# Binder notes: the isoleucine patch on ribosomal protein S8

An isoleucine sits on a strand of this target, and three side chains from two different helices of the starting binder rest on it. The target is the archaeal 30S ribosomal protein S8, which helps organize ribosomal RNA in the small subunit. Structures and outcomes here are all computed, never measured, so read every binding effect as a model's prediction.

Target, S8: MNKIKTNENIGRRECVVYSTKQIKAFIDLLKAEGYLGDYEEFSDRYSKKMRLKLLNKVNGIGIVKPHYSMSSSDISKYEERYIPSKDFGILVLSTSKGLMTHRKAREQNIGGRLLAYIY

Starting binder: MREYIRRKAREFGRLFVRLVRAVEAGDDAASDENYDKLQRVLEEVARRLKAEADRKEFPNLFLEFFLQIFSQ

Computed backbone of the complex, before any changes:
Amino acid sequence: MNKIKTNENIGRRECVVYSTKQIKAFIDLLKAEGYLGDYEEFSDRYSKKMRLKLLNKVNGIGIVKPHYSMSSSDISKYEERYIPSKDFGILVLSTSKGLMTHRKAREQNIGGRLLAYIY
Amino acid sequence: MREYIRRKAREFGRLFVRLVRAVEAGDDAASDENYDKLQRVLEEVARRLKAEADRKEFPNLFLEFFLQIFSQ
Repeated sequence: MNKIKTNENIGRRECVVYSTKQIKAFIDLLKAEGYLGDYEEFSDRYSKKMRLKLLNKVNGIGIVKPHYSMSSSDISKYEERYIPSKDFGILVLSTSKGLMTHRKAREQNIGGRLLAYIY
Repeated sequence: MREYIRRKAREFGRLFVRLVRAVEAGDDAASDENYDKLQRVLEEVARRLKAEADRKEFPNLFLEFFLQIFSQ
């Protein structure tokens, strides 16, 4: 039994995903927002993977028809439309630098297409 | 259940790429068609998870589906 399971209370759901640079940044943001618990990176014969603790904190998920290209200054408008508050939930954007959350896009002062929301 | 989620996440991911490309090309008909296909996949996954999973586990399983999409 690894330390991560001991720290996350028995009975919490886990999942395993392939570890990529893109998903790791996204997972770190989800952990910071409280949607994911601790994770463990490991390698098997074929790939790097992550074991993730799911905290059952998601209240809503949806996709957005991505005809809405938005600038970084437009992010607040879509926050109000799709998630309950500006500090609760995330938007997922497709940007010139790849997929990222609205908070990361705001920090980098870049825009993109709104694709999905999680709260 | 996990293999079902992974398979549907791959299907969703392929459709999602097509949708993004259609939007970038300004092709409204292709965008609508691919969005409808994505919605149908979401509805199927939600229906299957509600039928086979504990109600309290549904948000975690749906999040797992989403994460598998980005893990491809």

That isoleucine is S8's I63, covered at the start by the binder's F12, Y35 and L42. The binder is a three-helix minibinder. Helix 1 also reaches S8's P66 and L115, and helix 3 runs past V58, I61, F26 and the strand from C15 to Y18. All swaps are in the binder. Each design was built on the parent, the best design so far, which was replaced only by a design predicted to be better.

## K65, the V58 loop and I61

The first design was D32P + L63K. D32, on helix 2, made a salt bridge with S8's K65, and L63, on helix 3, packed against S8's V58. The design was expected to bind S8 less avidly than the parent, which was kept. The model found no reliable placement for either new residue. Lysine probably suited the spot beside nonpolar V58 poorly, and proline cannot form the salt bridge.

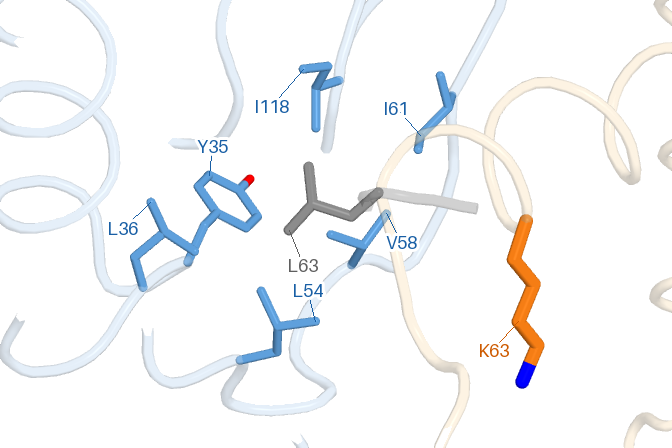
Close-up of L63K laid onto the earlier pose, with the old side chain gray, the new one orange and S8 residues including V58, L54 and I61 blue. Throughout, dashed lines are the polar contacts of just the one model drawn; some don't hold up in repeat predictions, and the text doesn't count them.

Next came F16K + V23G, both on helix 1. F16 packed on S8's L115, and V23 touched P66, H67 and R113. Seemingly, the design's predicted affinity for S8 was lower than the parent's, so the parent stayed. Again no dependable pose emerged. A likely reason is that lysine put a charge against a nonpolar leucine while glycine left no side chain to cover P66.

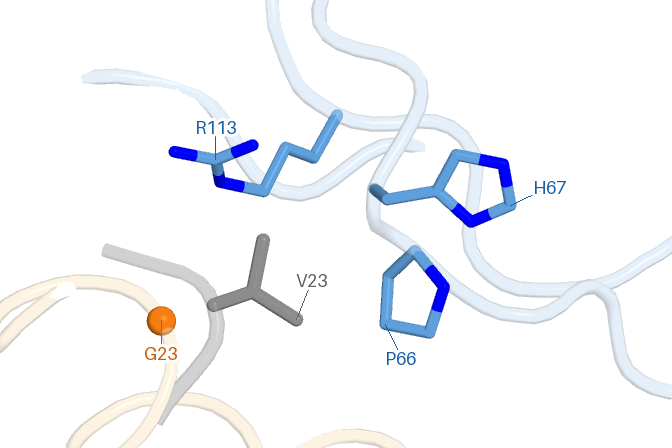
Close-up of V23G laid onto the earlier pose, with S8's P66, H67 and R113.

K56Q + E57V changed the start of helix 3. K56 hydrogen-bonded to S8's N56 through its own backbone, and E57 only grazed R13. The model said the swaps would leave the interface with S8 about as strong, and the parent was retained. Q56 kept the backbone bond, while V57 had no lasting contact. Backbone bonds can survive a change of side chain, which may be why little was lost.

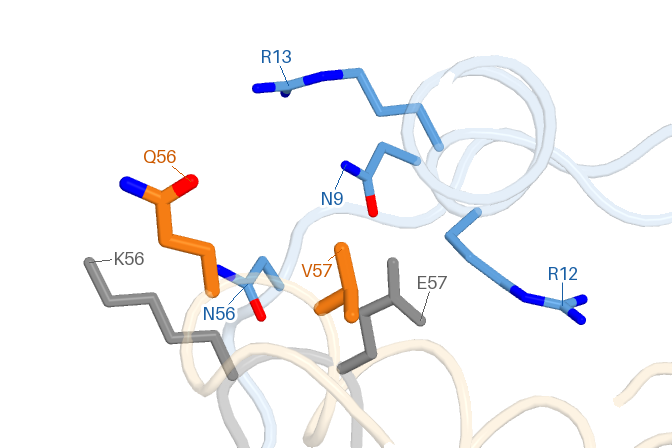
Close-up of K56Q and E57V, with S8's N56, R13, R12 and N9.

E64I + F66R sat further along helix 3, where E64 packed on S8's C15 and F66 on I61. This design was predicted to bind S8 less avidly than the parent, which carried on unchanged. Neither new side chain could be placed with confidence. Arginine's charge was probably a poor match for nonpolar I61, though E64I may have contributed.

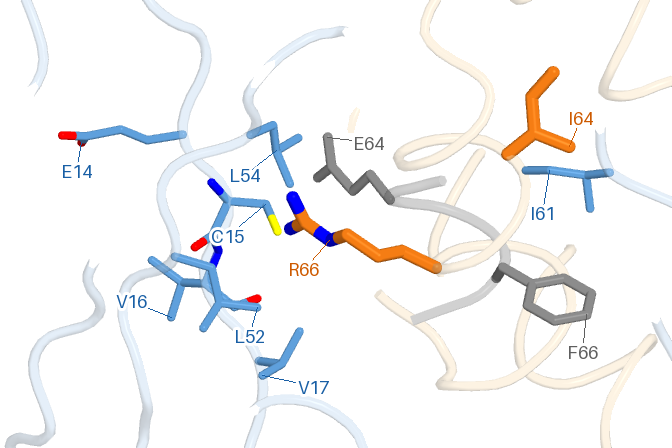
Close-up of E64I and F66R laid onto the earlier pose, with S8's C15, L54 and I61 among the residues drawn.

S31L + Y35I moved to helix 2. S31 made slight contact with S8's K65, and Y35 packed on I63 and K65. Seemingly, the predicted affinity was lower than the parent's, and neither swap was kept. The new contacts could not be resolved. Isoleucine has no aromatic ring to lay against I63 and K65, which may have mattered.

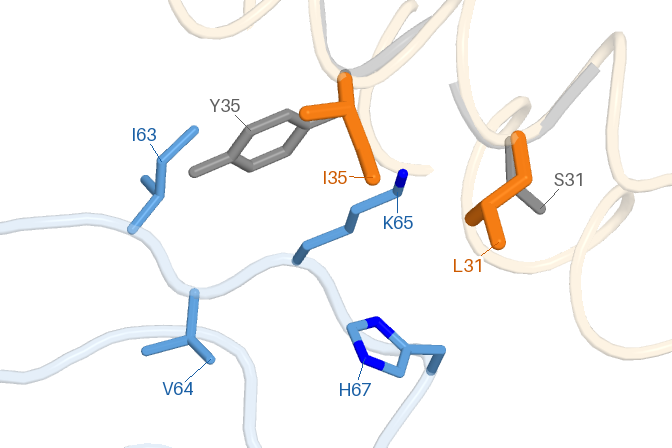
Close-up of S31L and Y35I laid onto the earlier pose, with S8's I63, V64, K65 and H67.

## R13, Y18 and the P66 loop

R2Q + K56R paired the start of helix 1 with the start of helix 3. R2 lay near S8's R13, a like charge, and K56 had its backbone bond to N56. The model said the interface with S8 would be about as strong as before, and the parent remained. Q2 made no lasting contact and R56 only brushed N56. L67 also lost its packing on F26, and S71 its bond to the backbone of Y18. The contacts do not explain why these losses cost so little.

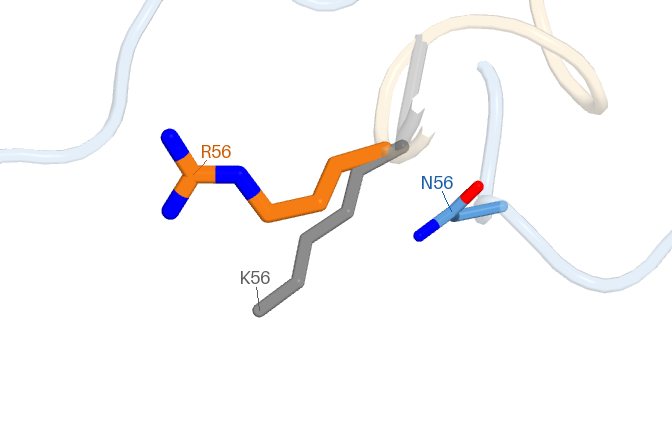
Close-up of K56R, with S8's N56.

F12Y + S71L followed. F12 packed on S8's I63, while S71, near the end of helix 3, packed on V17 and hydrogen-bonded through its side chain to the backbone of Y18. The design was expected to bind S8 less avidly than the parent, so both swaps were dropped. Its pose was too uncertain to read. Tyrosine's hydroxyl may have been unwelcome beside I63, and leucine cannot make a side-chain hydrogen bond.

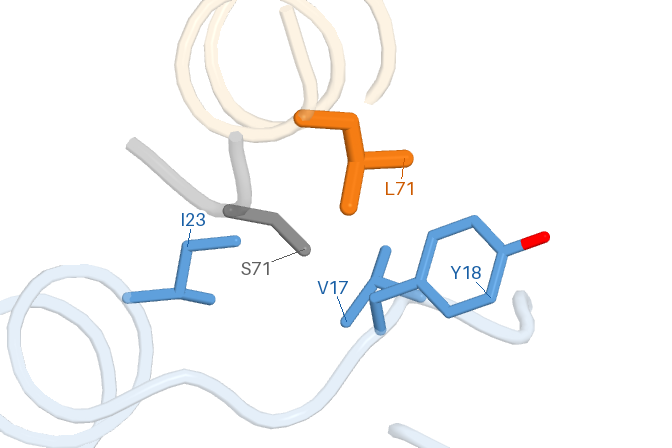
Close-up of S71L, with S8's V17, Y18 and I23.

In L19V + F66Q, L19 had packed on S8's P66 and F66 on I61. Seemingly, this design had lower predicted affinity than the parent, which held its place. The model offered no trustworthy contacts. Glutamine is polar and lacks a ring, probably a poor trade against I61, although the shorter valine cannot be ruled out as a cause.

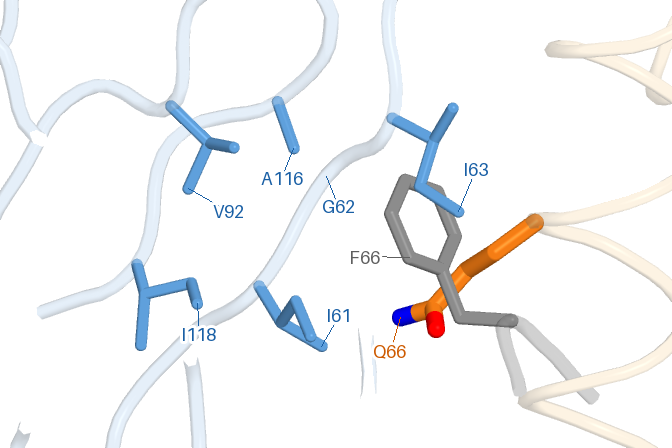
Close-up of F66Q, with S8's I61, I63, V92 and A116 among the residues drawn.

V23I + F66Y kept both positions largely nonpolar. V23 touched S8's P66, H67 and R113, and F66 packed on I61. The model said the pair would weaken the interface with S8, and the parent stood. No firm pose was available to explain it. One possibility is the hydroxyl that tyrosine brought to a nonpolar surface.

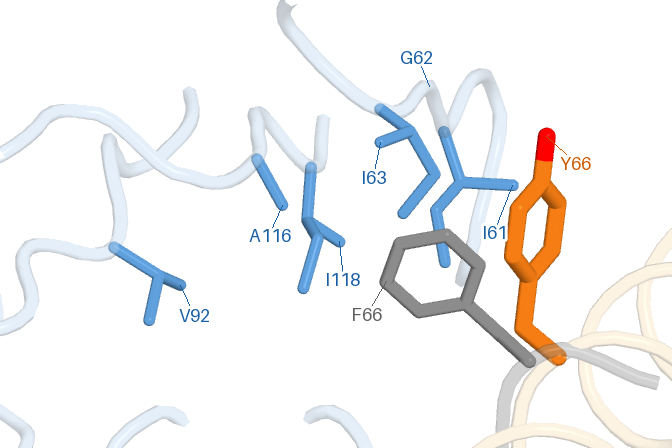
Close-up of F66Y, with S8's I61, I63, V92 and A116 among the residues drawn.

L61V + S71E changed helix 3 alone. L61 barely reached S8's R13, and S71 had its contacts with V17 and Y18. This design was predicted to bind S8 far more avidly than the parent, and it became the new parent with both swaps. E71 packed on Y18 and I23, while V61 still only grazed R13. The whole pose shifted: F16 gained A116, V23 gained L115, and D28 formed a salt bridge with R113. The bonds from D32 to K65 and from K56 to N56 were lost, as was N60's packing on L54. The new salt bridge, a pairing of opposite charges, may have helped, but the two swaps cannot be separated.

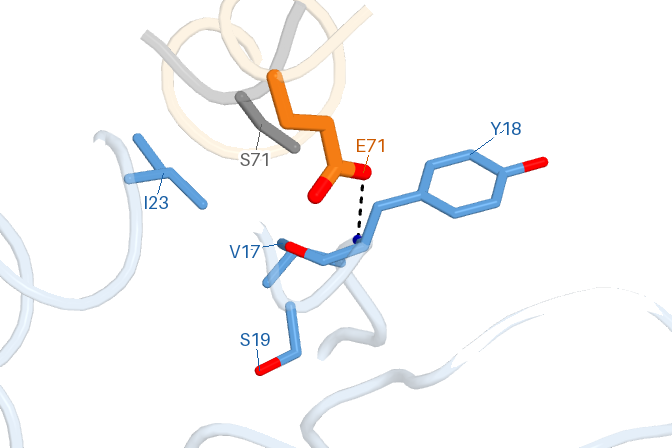
Close-up of S71E, with S8's V17, Y18, S19 and I23.

## From Y18 across to I63

Q39V + E71A started from that parent. Q39, on helix 2, touched S8's I63 lightly, and E71 packed on Y18 and I23. Seemingly, predicted affinity was far lower than the parent's, and E71 stayed. The new contacts were too uncertain to describe. Alanine is small and has no polar group, which may suit the edge by Y18 badly.

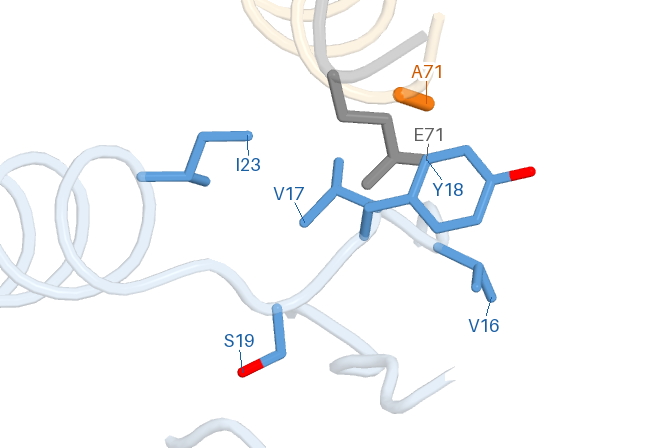
Close-up of E71A, with S8's Y18, I23, V17, V16 and S19.

R2Y + V20A returned to helix 1. In the shifted pose R2 had no lasting contact, and V20 packed on S8's L99. The model said the swaps would weaken the interface with S8, so they were not kept. Y2 packed on E8, but A20 only skimmed L99 and L115. L67 gained L52, and K56 lost a hydrogen bond to N59. Alanine's smaller side chain probably covered L99 less well.

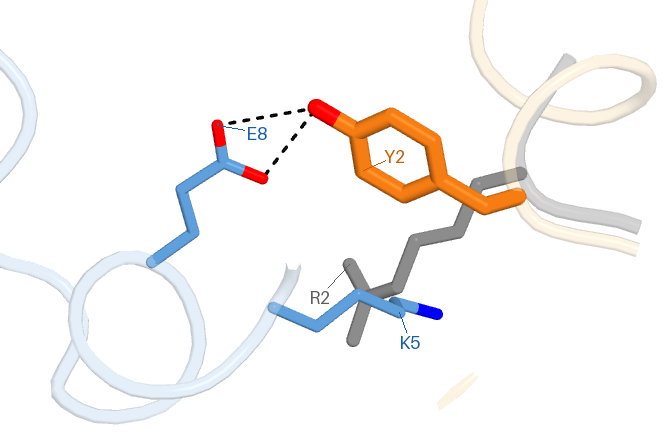
Close-up of R2Y, with S8's K5 and E8.

Y35F + F65Y came next. Y35 packed on S8's I63, V64, K65 and P66, and F65 had no steady contact. The design was expected to bind S8 more avidly than the parent, and both swaps were carried forward. F35 kept all four contacts and Y65 still made none. F12 and F16 lost I63, and Q68 lost C15, so the contacts do not account for the gain. Removing a hydroxyl from a largely nonpolar spot may have helped.

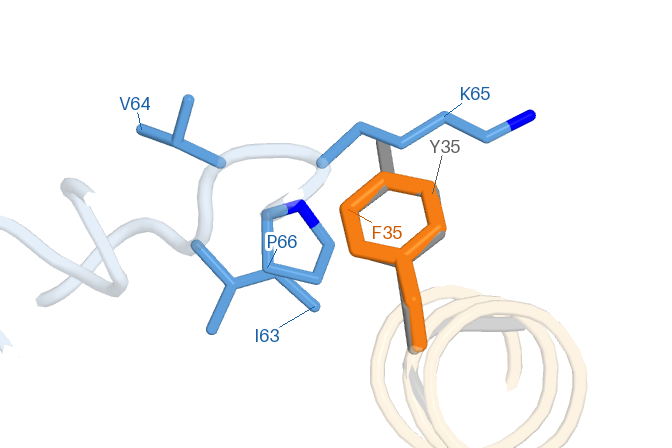
Close-up of Y35F, with S8's I63, V64, K65 and P66.

R2Y + E64Y put two tyrosines on the binder. R2 was still without a steady contact, and E64 packed on S8's C15 and L54. Seemingly, predicted affinity was far lower than the parent's, which was kept. Y2 packed on R12, and Y64 added E14 to the old contacts. Elsewhere K56 lost N59, P59 lost G60 and L67 lost I23. The bulk of Y64 may have disturbed its neighbors.

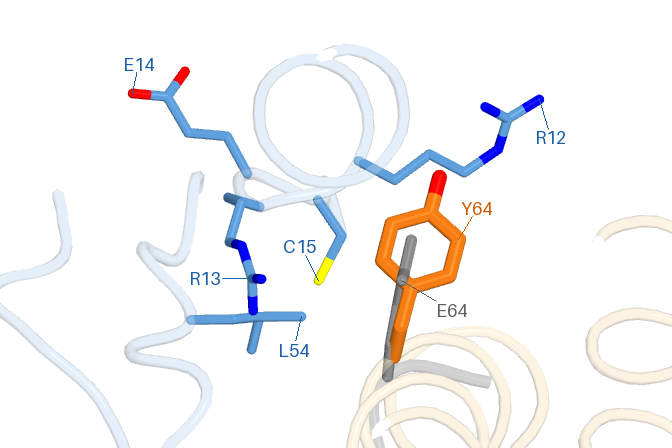
Close-up of E64Y, with S8's C15, L54, E14, R12 and R13.

P59Y + E71S worked on both ends of helix 3. P59 packed on S8's V58, G60 and I61, while E71 packed on Y18, T20 and I23 and hydrogen-bonded to T20. The model said the pair would strengthen the interface with S8, and this design became the parent. Y59 kept its contacts and added N59. S71 bonded through its side chain to the backbone of Y18 and still packed on Y18 and I23. F66 gained F26, K56 packed on N56, and F16 exchanged L115 for I63. Tyrosine's larger surface may have helped, but the swaps were not tested apart.

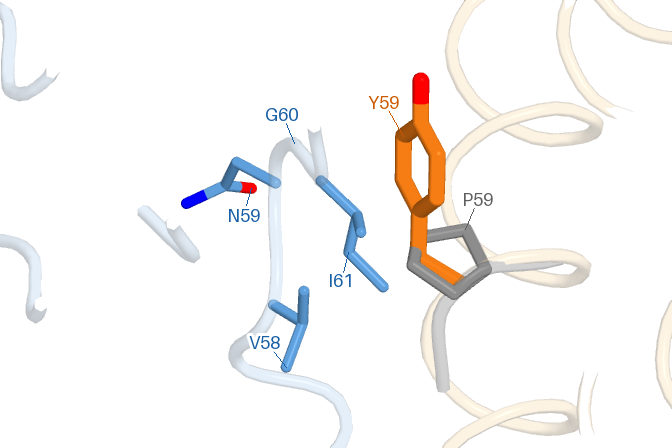
Close-up of P59Y, with S8's V58, N59, G60 and I61.

## K65, V17 and F26

F35M + E64D tested both positions again. F35 packed on S8's I63, V64, K65 and P66, and E64 on C15 and L54. The design was predicted to bind S8 less avidly than the parent, and F35 and E64 stayed. M35 touched I63, K65, H67 and L115, and D64 kept both old contacts. F12 gained I61 and I63, and D36 gained a salt bridge with K65. V23 lost P66, D32 lost its bond to H67, and F66 lost F26. Losing the aromatic ring at 35 is a plausible cause.

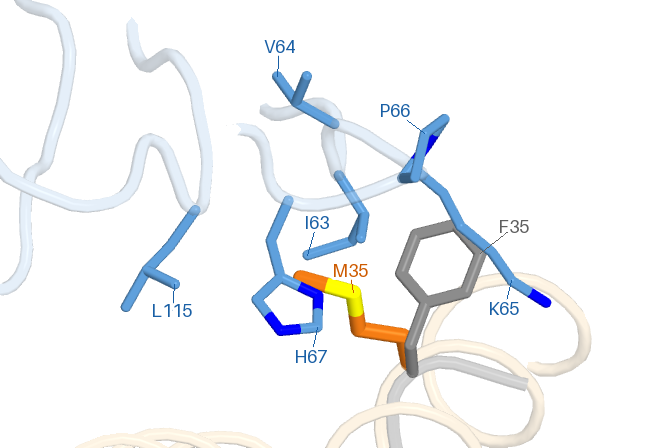
Close-up of F35M, with S8's I63, V64, K65, P66, H67 and L115.

In L42A + Q68M, L42 had packed on S8's I63 and Q68 on V17. Seemingly, predicted affinity was about the same as the parent's, and the parent did not change. A42 lost steady contact, while M68 packed on C15. D32 lost H67, but F12 gained I63, F16 gained L115 and L19 gained P66. Those nonpolar contacts may have made up for the shortened side chain.

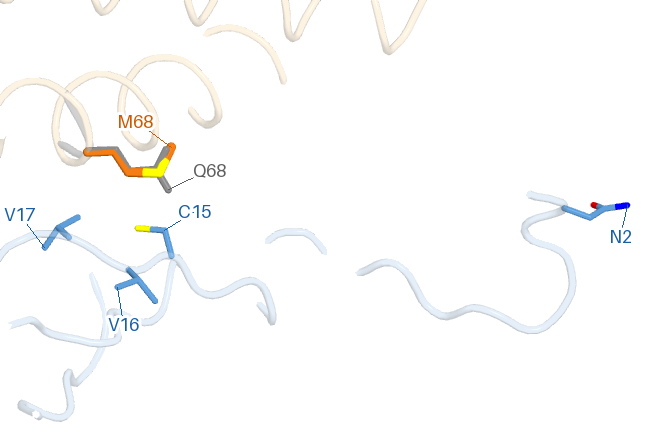
Close-up of Q68M, with S8's C15, V17, V16 and N2.

R2Q + V23Q placed two glutamines on helix 1. R2 just reached S8's N7, and V23 packed on P66, R113 and L115. The model said the interface with S8 would remain about as strong, and the parent was left alone. Q2 had no steady contact, and Q23 packed on P66, S94 and L115. E57 gained a salt bridge with R13, while F16 and L38 lost I63 and D32 lost H67. The new salt bridge may have balanced some of the losses.

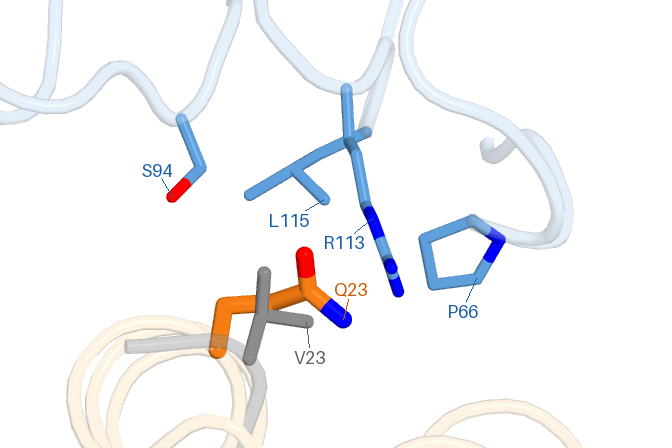
Close-up of V23Q, with S8's P66, S94, R113 and L115.

F62H + F66L replaced two rings on helix 3. F62 packed on S8's I61, and F66 on F26 and L99. The design was expected to bind S8 far less avidly than the parent, so neither swap was adopted. H62 still packed on I61, but L66 had no steady contact. Leucine's smaller, non-aromatic side chain probably could not replace F66, though the more polar histidine may have added to the damage.

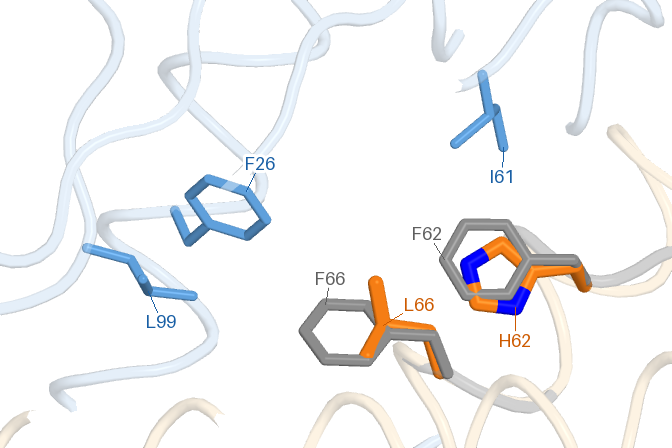
Close-up of F62H and F66L, with S8's I61, F26 and L99.

## The whole interface

The best design overall was the P59Y + E71S parent, predicted to bind far more strongly than the start. It differed from the start by P59Y, L61V, F65Y and Y35F, with serine restored at 71.

Final binder: MREYIRRKAREFGRLFVRLVRAVEAGDDAASDENFDKLQRVLEEVARRLKAEADRKEFYNVFLEYFLQIFSQ

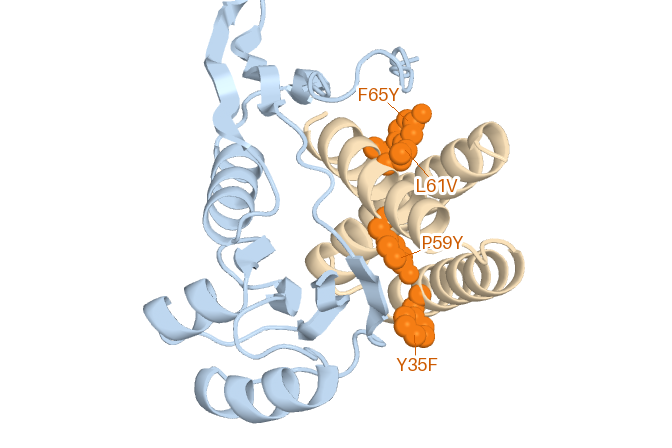
The whole final complex, with S8 pale blue, the binder pale orange and the side chains that differ from the start shown as orange spheres.

## What S8 wants from a binder

The predictions favor a phenylalanine at 66, facing S8's I61, F26 and L99. Arginine, glutamine, tyrosine and leucine there all appeared in weaker designs, though always beside a second swap. They also favor an aromatic ring at 35 over I63 and K65. Phenylalanine came with a gain, while isoleucine and methionine came with losses.

At 59, a tyrosine spanning V58 to I61 looks promising, but its gain was shared with E71S. At 71, by Y18 and I23, both serine and glutamate featured in improved designs, whereas leucine and alanine featured in weaker ones, which hints at a need for a polar side chain. Glutamate at 64 is best left alone, since isoleucine, tyrosine and aspartate all accompanied losses.

Other positions look more forgiving. Glutamine at 2 was tolerated twice, while tyrosine there appeared only in weaker designs. Position 56 accepted glutamine and arginine, position 23 accepted glutamine, and L42A passed together with Q68M.

What the predictions advise against is charge on the nonpolar surface around V58, I61 and L115, and the loss of side chains that cover it. Acids fit better near S8's basic residues, as with D28 beside R113.